# Reading a nanobody interface on Mini-ribonuclease 3

A tyrosine projects from a helix of Mini-ribonuclease 3 from Eubacteriales, on a surface it shares with lysines, an arginine and several asparagines. This is the target site for a 119-residue nanobody.

Target sequence: MTETEISSLSVLSLAHIGDGVYELLVRTHLVSSGISRVDRLHKESIAIVNASAQAKAAYAIMDKLSEHELAVYKRGRNARVNSVPKNTNPACYHAATGLETLFGWLWLREETDRVKQLFTIILETL

Starting nanobody: EVQLLESGGGLVQPGGSLRLSCAASGRTIGIFDMAWFRQAPGKERELVSEIFRDGDTNYADSVKGRFTISRDNSKNTLYLQMNSLKPEDTAVYYCNAFAIEGGELLDYWGQGTLVTVSS

Predicted starting complex, target first:
Amino acid sequence: MTETEISSLSVLSLAHIGDGVYELLVRTHLVSSGISRVDRLHKESIAIVNASAQAKAAYAIMDKLSEHELAVYKRGRNARVNSVPKNTNPACYHAATGLETLFGWLWLREETDRVKQLFTIILETL
Amino acid sequence: EVQLLESGGGLVQPGGSLRLSCAASGRTIGIFDMAWFRQAPGKERELVSEIFRDGDTNYADSVKGRFTISRDNSKNTLYLQMNSLKPEDTAVYYCNAFAIEGGELLDYWGQGTLVTVSS
């Protein structure tokens, strides 16, 4: 996508893309680590992609972000939310949305090396 | 290890103002994202406003322009200035402090302070 097209996307659209990107990275990691049973892959991926785990991931990379990347993360974190899913701490939800917004933004810009670099940092904290 | 104590609630007429305080003890509040929540009788708890540790703020649509969140790190206290109060603002208001430290989720809540807006 062009820079103009990306800049016109809502935070929710960016986070939607980032949810898919993050899920793909997690599933790729789990398969590559030798987990082959589908029910276990599903269970293990949920343990890493849930809001609390994503909040921890966001905090782990926050000091590694450029000024522009941090601004994108904050756009997602600060997105207006009139309701938070039940049984989810709102701060976790906000941080998770920020992380997904950042990953969606980087992916649409085709910065796949940066995406992998940040994901490697996240994996080191698991 | 962190205790949050809300104060400043009470009975007020529509159009009135109140200022809620949340005094923190045990730790300084500088590492926390902090928030005000409210719960009206028979309803789910909802986010009212939040202030992130970097100073950014966020507000529910229902309170934008009427409520102001702030914090004073020197007094270790979070505030909520509530203006132009309406009957639908009647609720127990809760203070929340959240952080991740050393890989652990820290999530502290106060006991709440009752705000009643009624003529």
């Amino acid at each position: 996508m062009t820079e103009t097209e990306i800049s016109s996307l809502s935070v929710l659209s960016l986070a939607h893309i980032g949810d898919g990107v993050y899920e793909l990275l997690v599933r790729t990691h789990l398969v590559s680590s030798g987990i082959s049973r589908v029910d276990r892959l599903h269970k293990e991926s949920i343990a890493i992609v849930n809001a609390s785990a994503q909040a921890k991931a966001a905090y782990a990379i926050m000091d590694k972000l450029s000024e522009h990347e941090l601004a994108v993360y904050k756009r997602g974190r600060n997105a207006r939310v009139n309701s938070v899913p039940k049984n989810t701490n709102p701060a976790c939800y906000h941080a998770a949305t920020g992380l997904e917004t950042l990953f969606g933004w980087l992916w649409l810009r085709e910065e796949t090396d940066r995406v992998k670099q940040l994901f490697t940092i996240i994996l080191e904290t698991l | 290890e962190v205790q949050l104590l809300e104060s400043g609630g009470g009975l007020v007429q529509p159009g009135g103002s109140l200022r809620l305080s949340c005094a923190a003890s045990g730790r300084t509040i500088g590492i926390f994202d902090m928030a005000w929540f409210r719960q009206a009788p028979g309803k789910e708890r909802e986010l009212v406003s939040e202030i992130f540790r970097d100073g950014d703020t966020n507000y529910a649509d229902s309170v934008k322009g009427r409520f102001t969140i702030s914090r004073d790190n020197s007094k270790n206290t979070l505030y909520l200035q509530m203006n132009s109060l309406k009957p639908e603002d009647t609720a127990v208001y809760y203070c929340n402090a959240f952080a991740i430290e050393g890989g652990e989720l820290l999530d502290y809540w106060g006991q709440g302070t009752l705000v009643t807006v009624s003529s």

Every structure here is computed, and every effect comes from comparing predicted interfaces rather than from measurement. Each variant is compared with the parent sequence, the best design up to that point. Substitutions are always in the nanobody, which is numbered sequentially rather than by an antibody scheme.

## 1. Phe52 to Arg

Q: Is Phe52 to Arg, in CDR2, bad news for predicted binding?

A: Yes, it suffers badly. Phe52 rests against target Arg77, whereas the variant has no reliable docked arrangement. Replacing a ring with a positive charge beside another arginine probably causes repulsion.

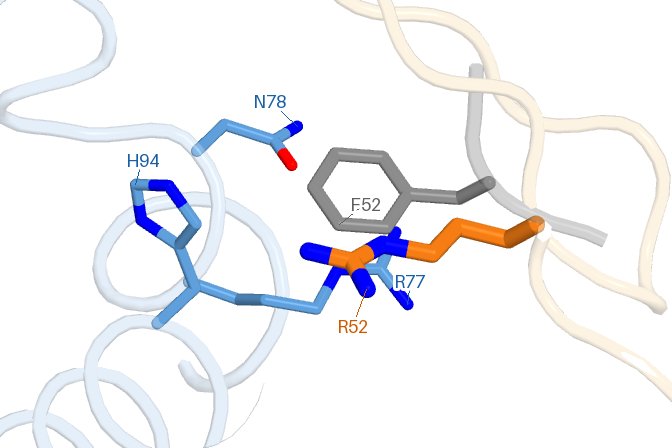
Phe52 to Arg, with the old side chain gray, the new one orange, and target Arg77, Asn78 and His94 blue. Dashes in these pictures mark polar contacts in a single prediction; some don't hold up in repeat predictions, and the text doesn't count them.

## 2. Asp56 to Ser

Q: Up, down or flat: predicted binding after Asp56 to Ser in CDR2?

A: Far down. Asp56 forms a salt bridge with target Arg77 and a hydrogen bond with Asn78. With serine, the complex cannot be modelled confidently, suggesting that this basic patch needs a negative partner.

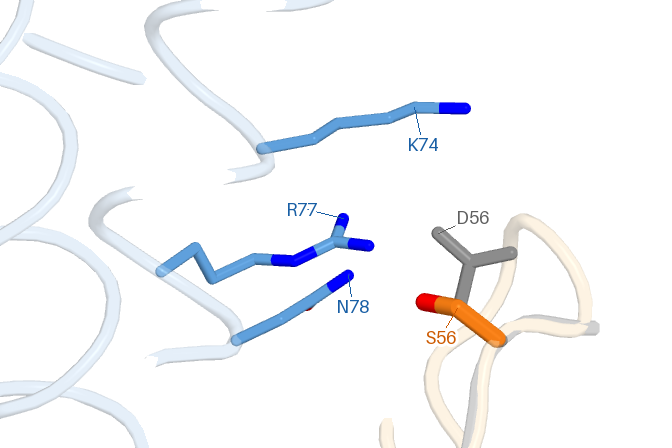
Asp56 to Ser, laid onto the parent's pose, with target Lys74, Arg77 and Asn78.

## 3. Ile100 to Val and Leu105 to Ile

Q: With Ile100 to Val and Leu105 to Ile in CDR3, would modelled binding be weaker or stronger?

A: Stronger, most likely. Val100 keeps contact with target Lys56 and Tyr59 but leaves Ala55. Position 105 stays against target Lys56 and trades Cys92 for Ser52. The new shapes may fit this helix better, though neither can be credited alone. Both join the parent sequence.

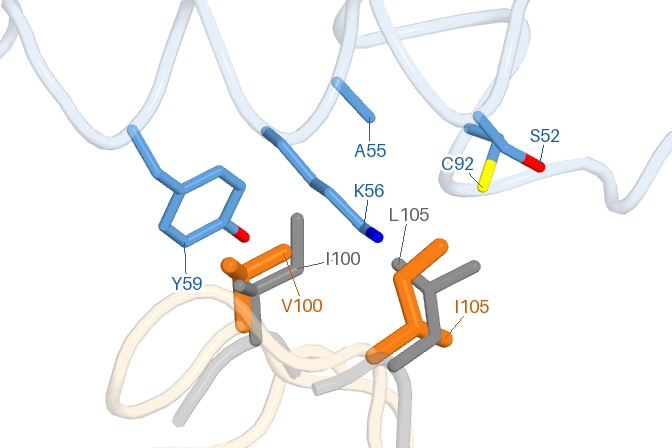
Ile100 to Val and Leu105 to Ile, with target Ser52, Ala55, Lys56, Tyr59 and Cys92.

## 4. Glu50 to Gln

Q: True or false: Glu50 to Gln in CDR2 would cost some predicted binding.

A: False; it gains a great deal. Both side chains only graze target His94, while nanobody Leu47 picks up target Val81 and nanobody Phe98 leaves target Asn89. The direct contact explains little, but a neutral amide may be easier to bury than an unpaired charge. Gln50 is carried forward.

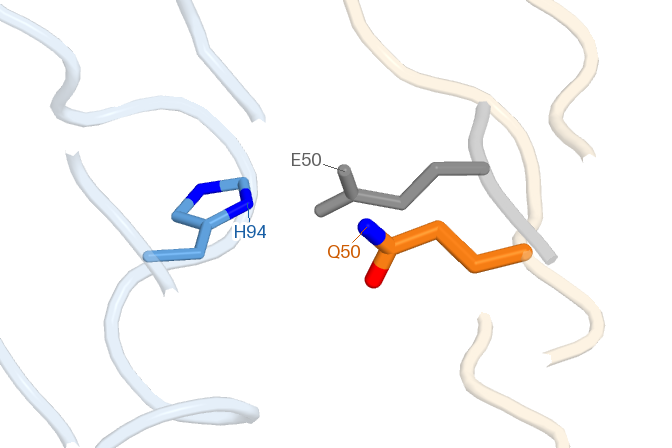
Glu50 to Gln, beside target His94.

## 5. Gly103 to Tyr

Q: Does Gly103 to Tyr in CDR3 spell trouble for modelled binding?

A: Yes, serious trouble. The backbone hydrogen bond to target Lys56 survives, so the contacts leave the loss unexplained. The loop may need a backbone shape that glycine adopts more easily.

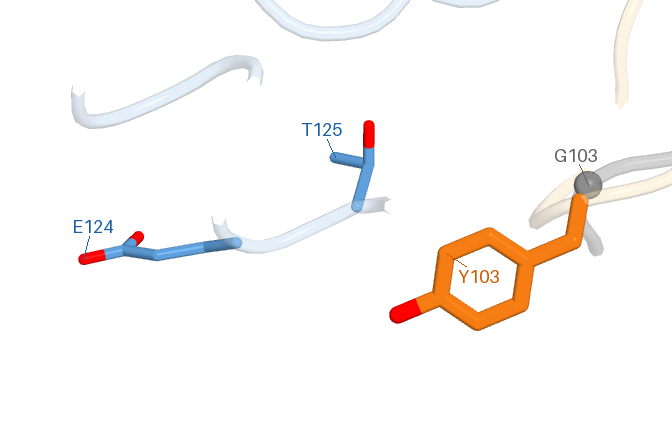
Gly103 to Tyr, with target Glu124 and Thr125.

## 6. Phe98 to Tyr

Q: Does predicted binding rise, fall or hold after Phe98 to Tyr in CDR3?

A: It falls steeply. Phe98 nestles among target Tyr59, Ala91 and Cys92. Tyrosine keeps the last two but exchanges Tyr59 for Asn89. Its hydroxyl may fit poorly in this largely nonpolar spot, and new contacts elsewhere do not compensate.

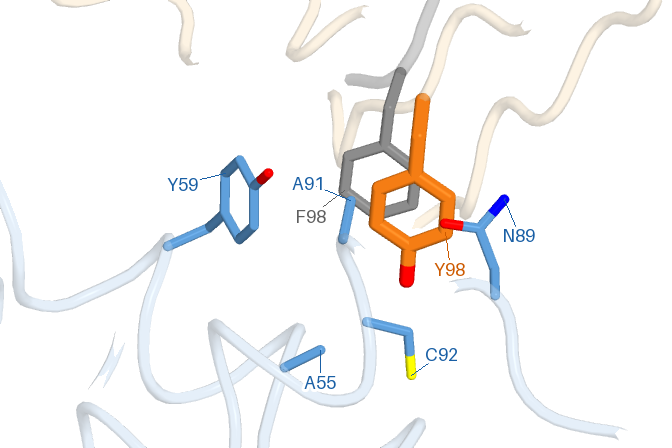
Phe98 to Tyr, with target Ala55, Tyr59, Asn89, Ala91 and Cys92.

## 7. Asp54 to Tyr and Asp56 to Trp

Q: Would Asp54 to Tyr with Asp56 to Trp be expected to bind more weakly than the parent sequence, or more strongly?

A: Much more weakly. Both CDR2 aspartates pair with target Lys74, and Asp56 also with Arg77. The variant finds no convincing placement. Lost charge and added bulk are both plausible causes, and the two positions cannot be separated here.

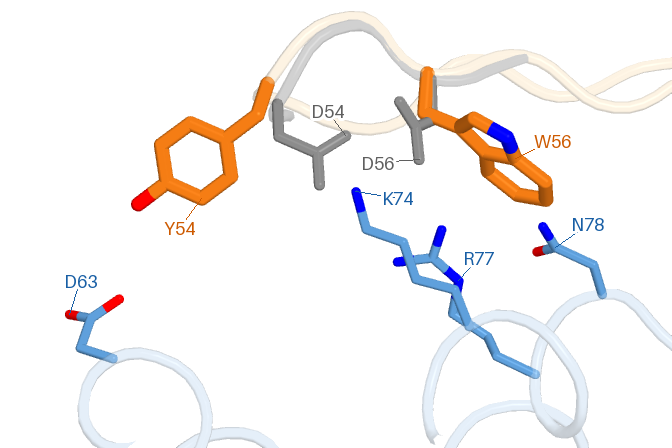
Asp54 to Tyr and Asp56 to Trp, laid onto the parent's pose, with target Asp63, Lys74, Arg77 and Asn78.

## 8. Asn58 to Phe

Q: True or false: Asn58 to Phe in CDR2 would lower computed binding.

A: True, and by a lot. Asn58 hydrogen-bonds to the backbone of target Asn78, whereas phenylalanine only brushes Asn78 and Arg80. Nanobody Leu47 also loses target Val81. The ring seems too large or too nonpolar for this spot.

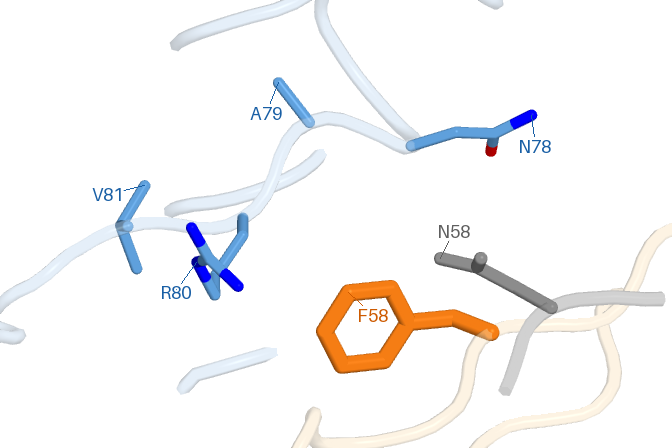
Asn58 to Phe, with target Asn78, Ala79, Arg80 and Val81.

## 9. Ile105 to Ser

Q: Is Ile105 to Ser in CDR3 a setback for predicted binding?

A: Yes, a large one. Isoleucine lies against target Ser52, Lys56 and Cys92, while serine scarcely reaches the first two. Nanobody Asp56 also loses its bridge to target Lys74. A lysine's stem is hydrocarbon, and a small polar residue probably covers it poorly.

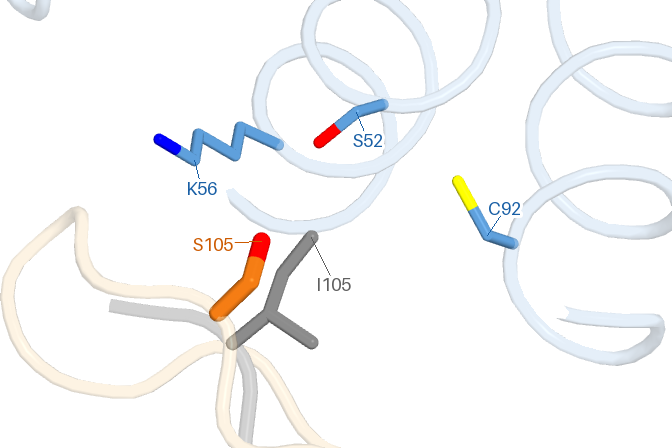
Ile105 to Ser, with target Ser52, Lys56 and Cys92.

## 10. Asp54 to Trp

Q: Up, down or flat: modelled binding after Asp54 to Trp in CDR2?

A: Sharply down. Tryptophan replaces the salt bridge to target Lys74 with packing against Met62, Tyr73 and Lys74. Nanobody Asp56, Asn58 and Gly103 each lose a polar link too, although Asp33 gains one. The ring apparently disturbs more than its new contacts repay.

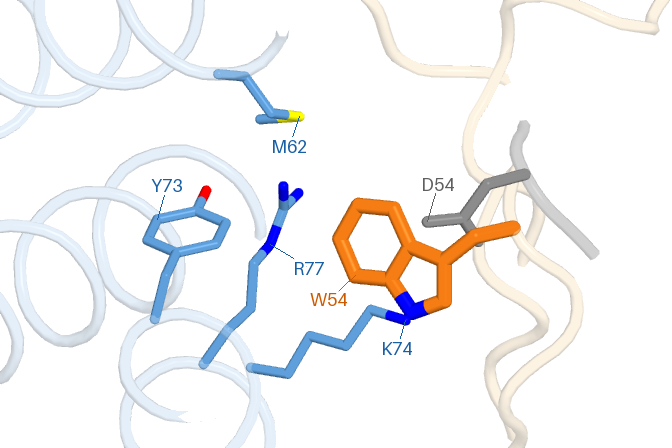
Asp54 to Trp, with target Met62, Tyr73, Lys74 and Arg77.

## 11. Asp107 to Ala

Q: Would Asp107 to Ala in CDR3 be predicted to weaken binding or strengthen it?

A: Weaken it, considerably. Asp107 hydrogen-bonds to Asn89 in a target loop, and alanine makes only glancing contact there. Its methyl group cannot accept a hydrogen bond, which probably accounts for the drop.

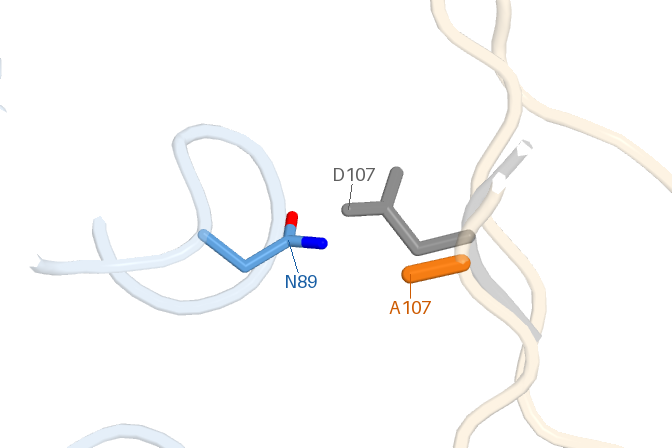
Asp107 to Ala, beside target Asn89.

## 12. Ala99 to Asn

Q: True or false: Ala99 to Asn in CDR3 would give up some predicted binding.

A: False; it gains. Alanine has no consistent target contact, and asparagine just reaches target Tyr59. So light a touch hardly explains the improvement, which might instead come from steadying the loop. Asn99 enters the parent sequence.

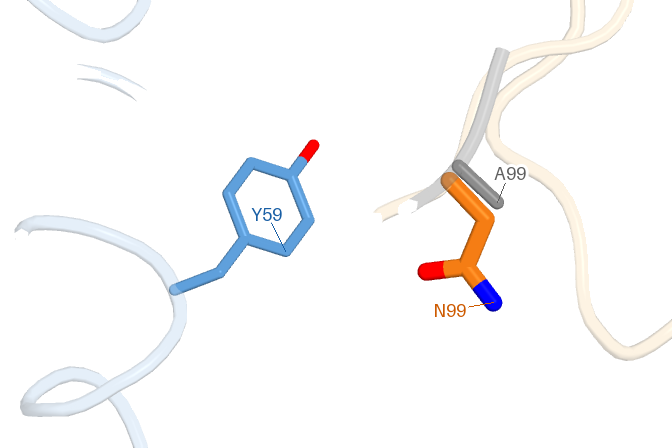
Ala99 to Asn, beside target Tyr59.

## 13. Ile105 to Val

Q: Is Ile105 to Val in CDR3 bad news for computed binding?

A: Yes, very. Both residues sit against target Lys56, and nanobody Asn58 loses its packing with target Asn78. These contacts say little about why the loss is so large. Taken with serine, valine suggests that size matters here as well as hydrophobicity.

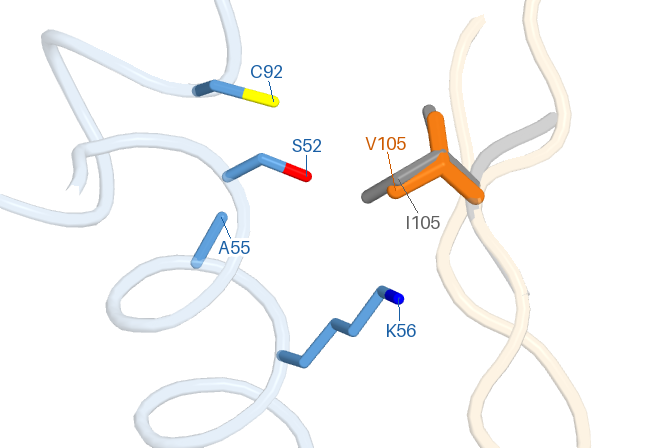
Ile105 to Val, with target Ser52, Ala55, Lys56 and Cys92.

## 14. Gln50 to Asn and Phe52 to Trp

Q: Where does predicted binding go after Gln50 to Asn and Phe52 to Trp in CDR2: up, down or nowhere?

A: Down. Asn50 loses glutamine's faint contacts with target Val81 and His94, while Trp52 keeps target Arg77 and adds His94. Nearby salt bridges rearrange, and nanobody Leu47 and Asn58 lose packing. The shorter amide, the larger ring or both could be responsible.

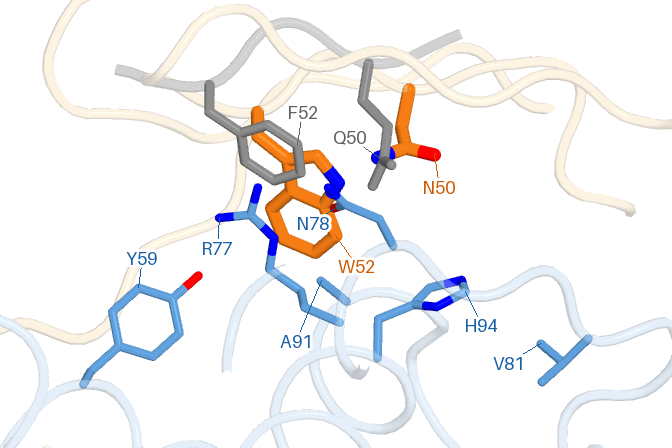
Gln50 to Asn and Phe52 to Trp, with target Tyr59, Arg77, Asn78, Val81, Ala91 and His94.

## 15. Asp107 to Pro

Q: Would the CDR3 variant Asp107 to Pro be modelled as a weaker or a stronger binder than the parent sequence?

A: Far weaker. The hydrogen bond to target Asn89 dwindles to a slight touch. Proline also constrains the backbone, but the missing bond is the likelier common cause, since alanine loses it too.

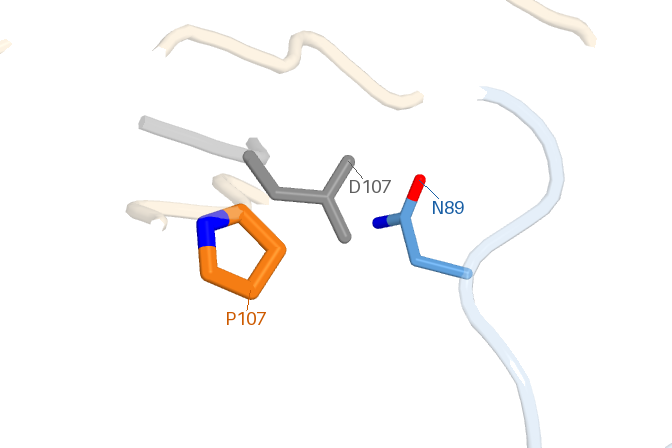
Asp107 to Pro, beside target Asn89.

## 16. Asp56 to Ser and Phe98 to Lys

Q: True or false: Asp56 to Ser in CDR2 with Phe98 to Lys in CDR3 would cost predicted binding.

A: True; much is lost. Asp56 pairs with target Lys74, and Phe98 contacts target Tyr59, Ala91 and Cys92. The variant yields no trustworthy complex. Ser56 alone did the same in an earlier parent sequence, so the effect of Lys98 cannot be judged.

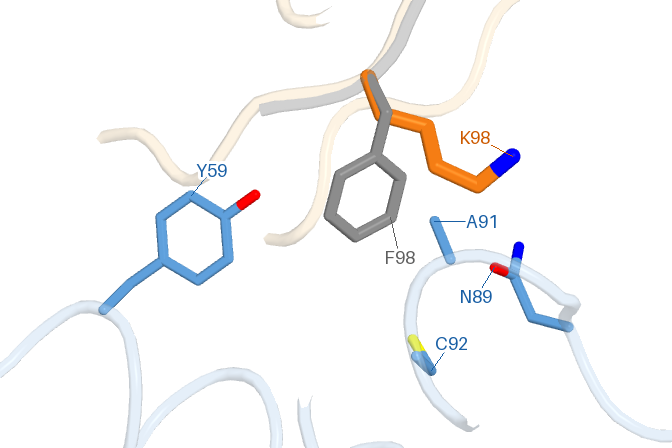
Phe98 to Lys, laid onto the parent's pose, with target Tyr59, Asn89, Ala91 and Cys92.

## 17. Asn58 to Thr and Asn99 to His

Q: Do Asn58 to Thr in CDR2 and Asn99 to His in CDR3 harm modelled binding?

A: No, it stays about level. Thr58 keeps the packing against target Asn78 and adds Val81, while His99 skims target Tyr59 as asparagine does. Both may be tolerated, or their effects may cancel. The parent sequence is unchanged.

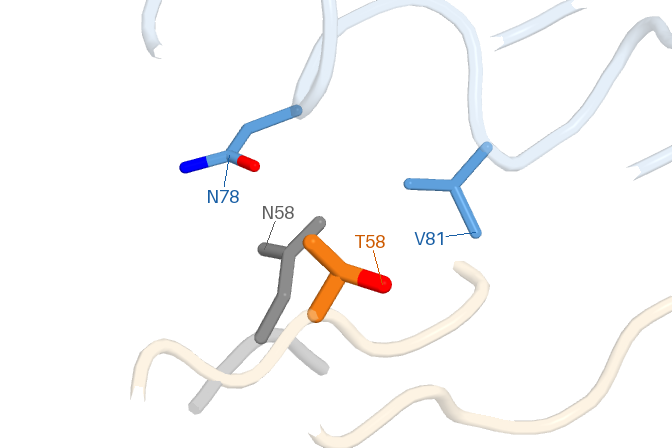
Asn58 to Thr, with target Asn78 and Val81.

## 18. Asp56 to Arg

Q: Up, down or flat: predicted binding after Asp56 to Arg in CDR2?

A: Far down. The aspartate bridges to target Lys74, and with arginine no dependable binding arrangement emerges. Charge reversal probably adds repulsion, though the serine result suggests that losing the acid is enough.

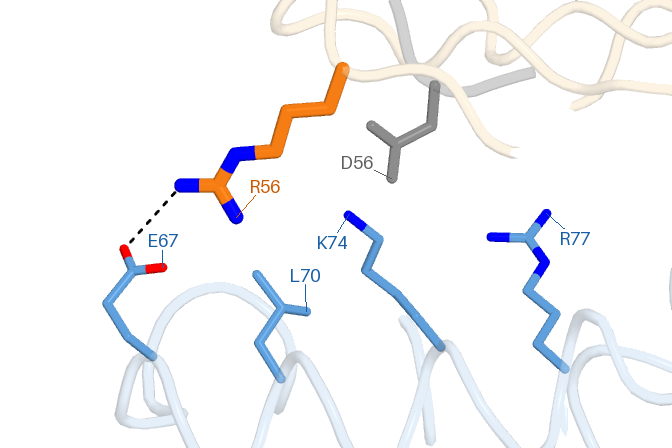
Asp56 to Arg, with target Glu67, Leu70, Lys74 and Arg77.

## What this target asks of a binder

The best design is variant 12, which carries Glu50 to Gln, Ala99 to Asn, Ile100 to Val and Leu105 to Ile. Its interface is modelled confidently, and its predicted binding is far better than the starting nanobody's.

Final nanobody: EVQLLESGGGLVQPGGSLRLSCAASGRTIGIFDMAWFRQAPGKERELVSQIFRDGDTNYADSVKGRFTISRDNSKNTLYLQMNSLKPEDTAVYYCNAFNVEGGEILDYWGQGTLVTVSS

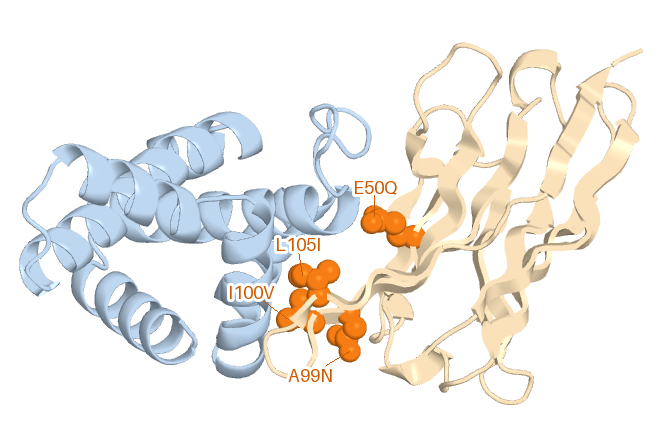
The final complex, with the target pale blue, the nanobody pale orange and the side chains that differ from the start as orange spheres.

In CDR2, the predictions favor aspartates at 54 and 56, facing the target's Lys74 and Arg77, with Phe52 against that arginine. They prefer neutral Gln to Glu at 50, and a compact polar residue at 58 beside target Asn78.

In CDR3, they favor Phe98 among target Tyr59, Ala91 and Cys92, with hydrophobic Val100 and Ile105 along target Lys56. Gly103 bonds to that lysine through its backbone, Asp107 provides a hydrogen bond to target Asn89, and Asn outperforms Ala at 99. Nanobody Asp33, Phe37, Glu44 and Leu47 also contact the target, but no variant tests them.

The predictions argue against removing the CDR2 aspartates, putting arginine at 52 or 56, or placing large rings at 54, 58 or 103. Even a hydroxyl added at 98 or a carbon removed at 105 is predicted to cost heavily, so a conservative substitution should not be assumed safe here.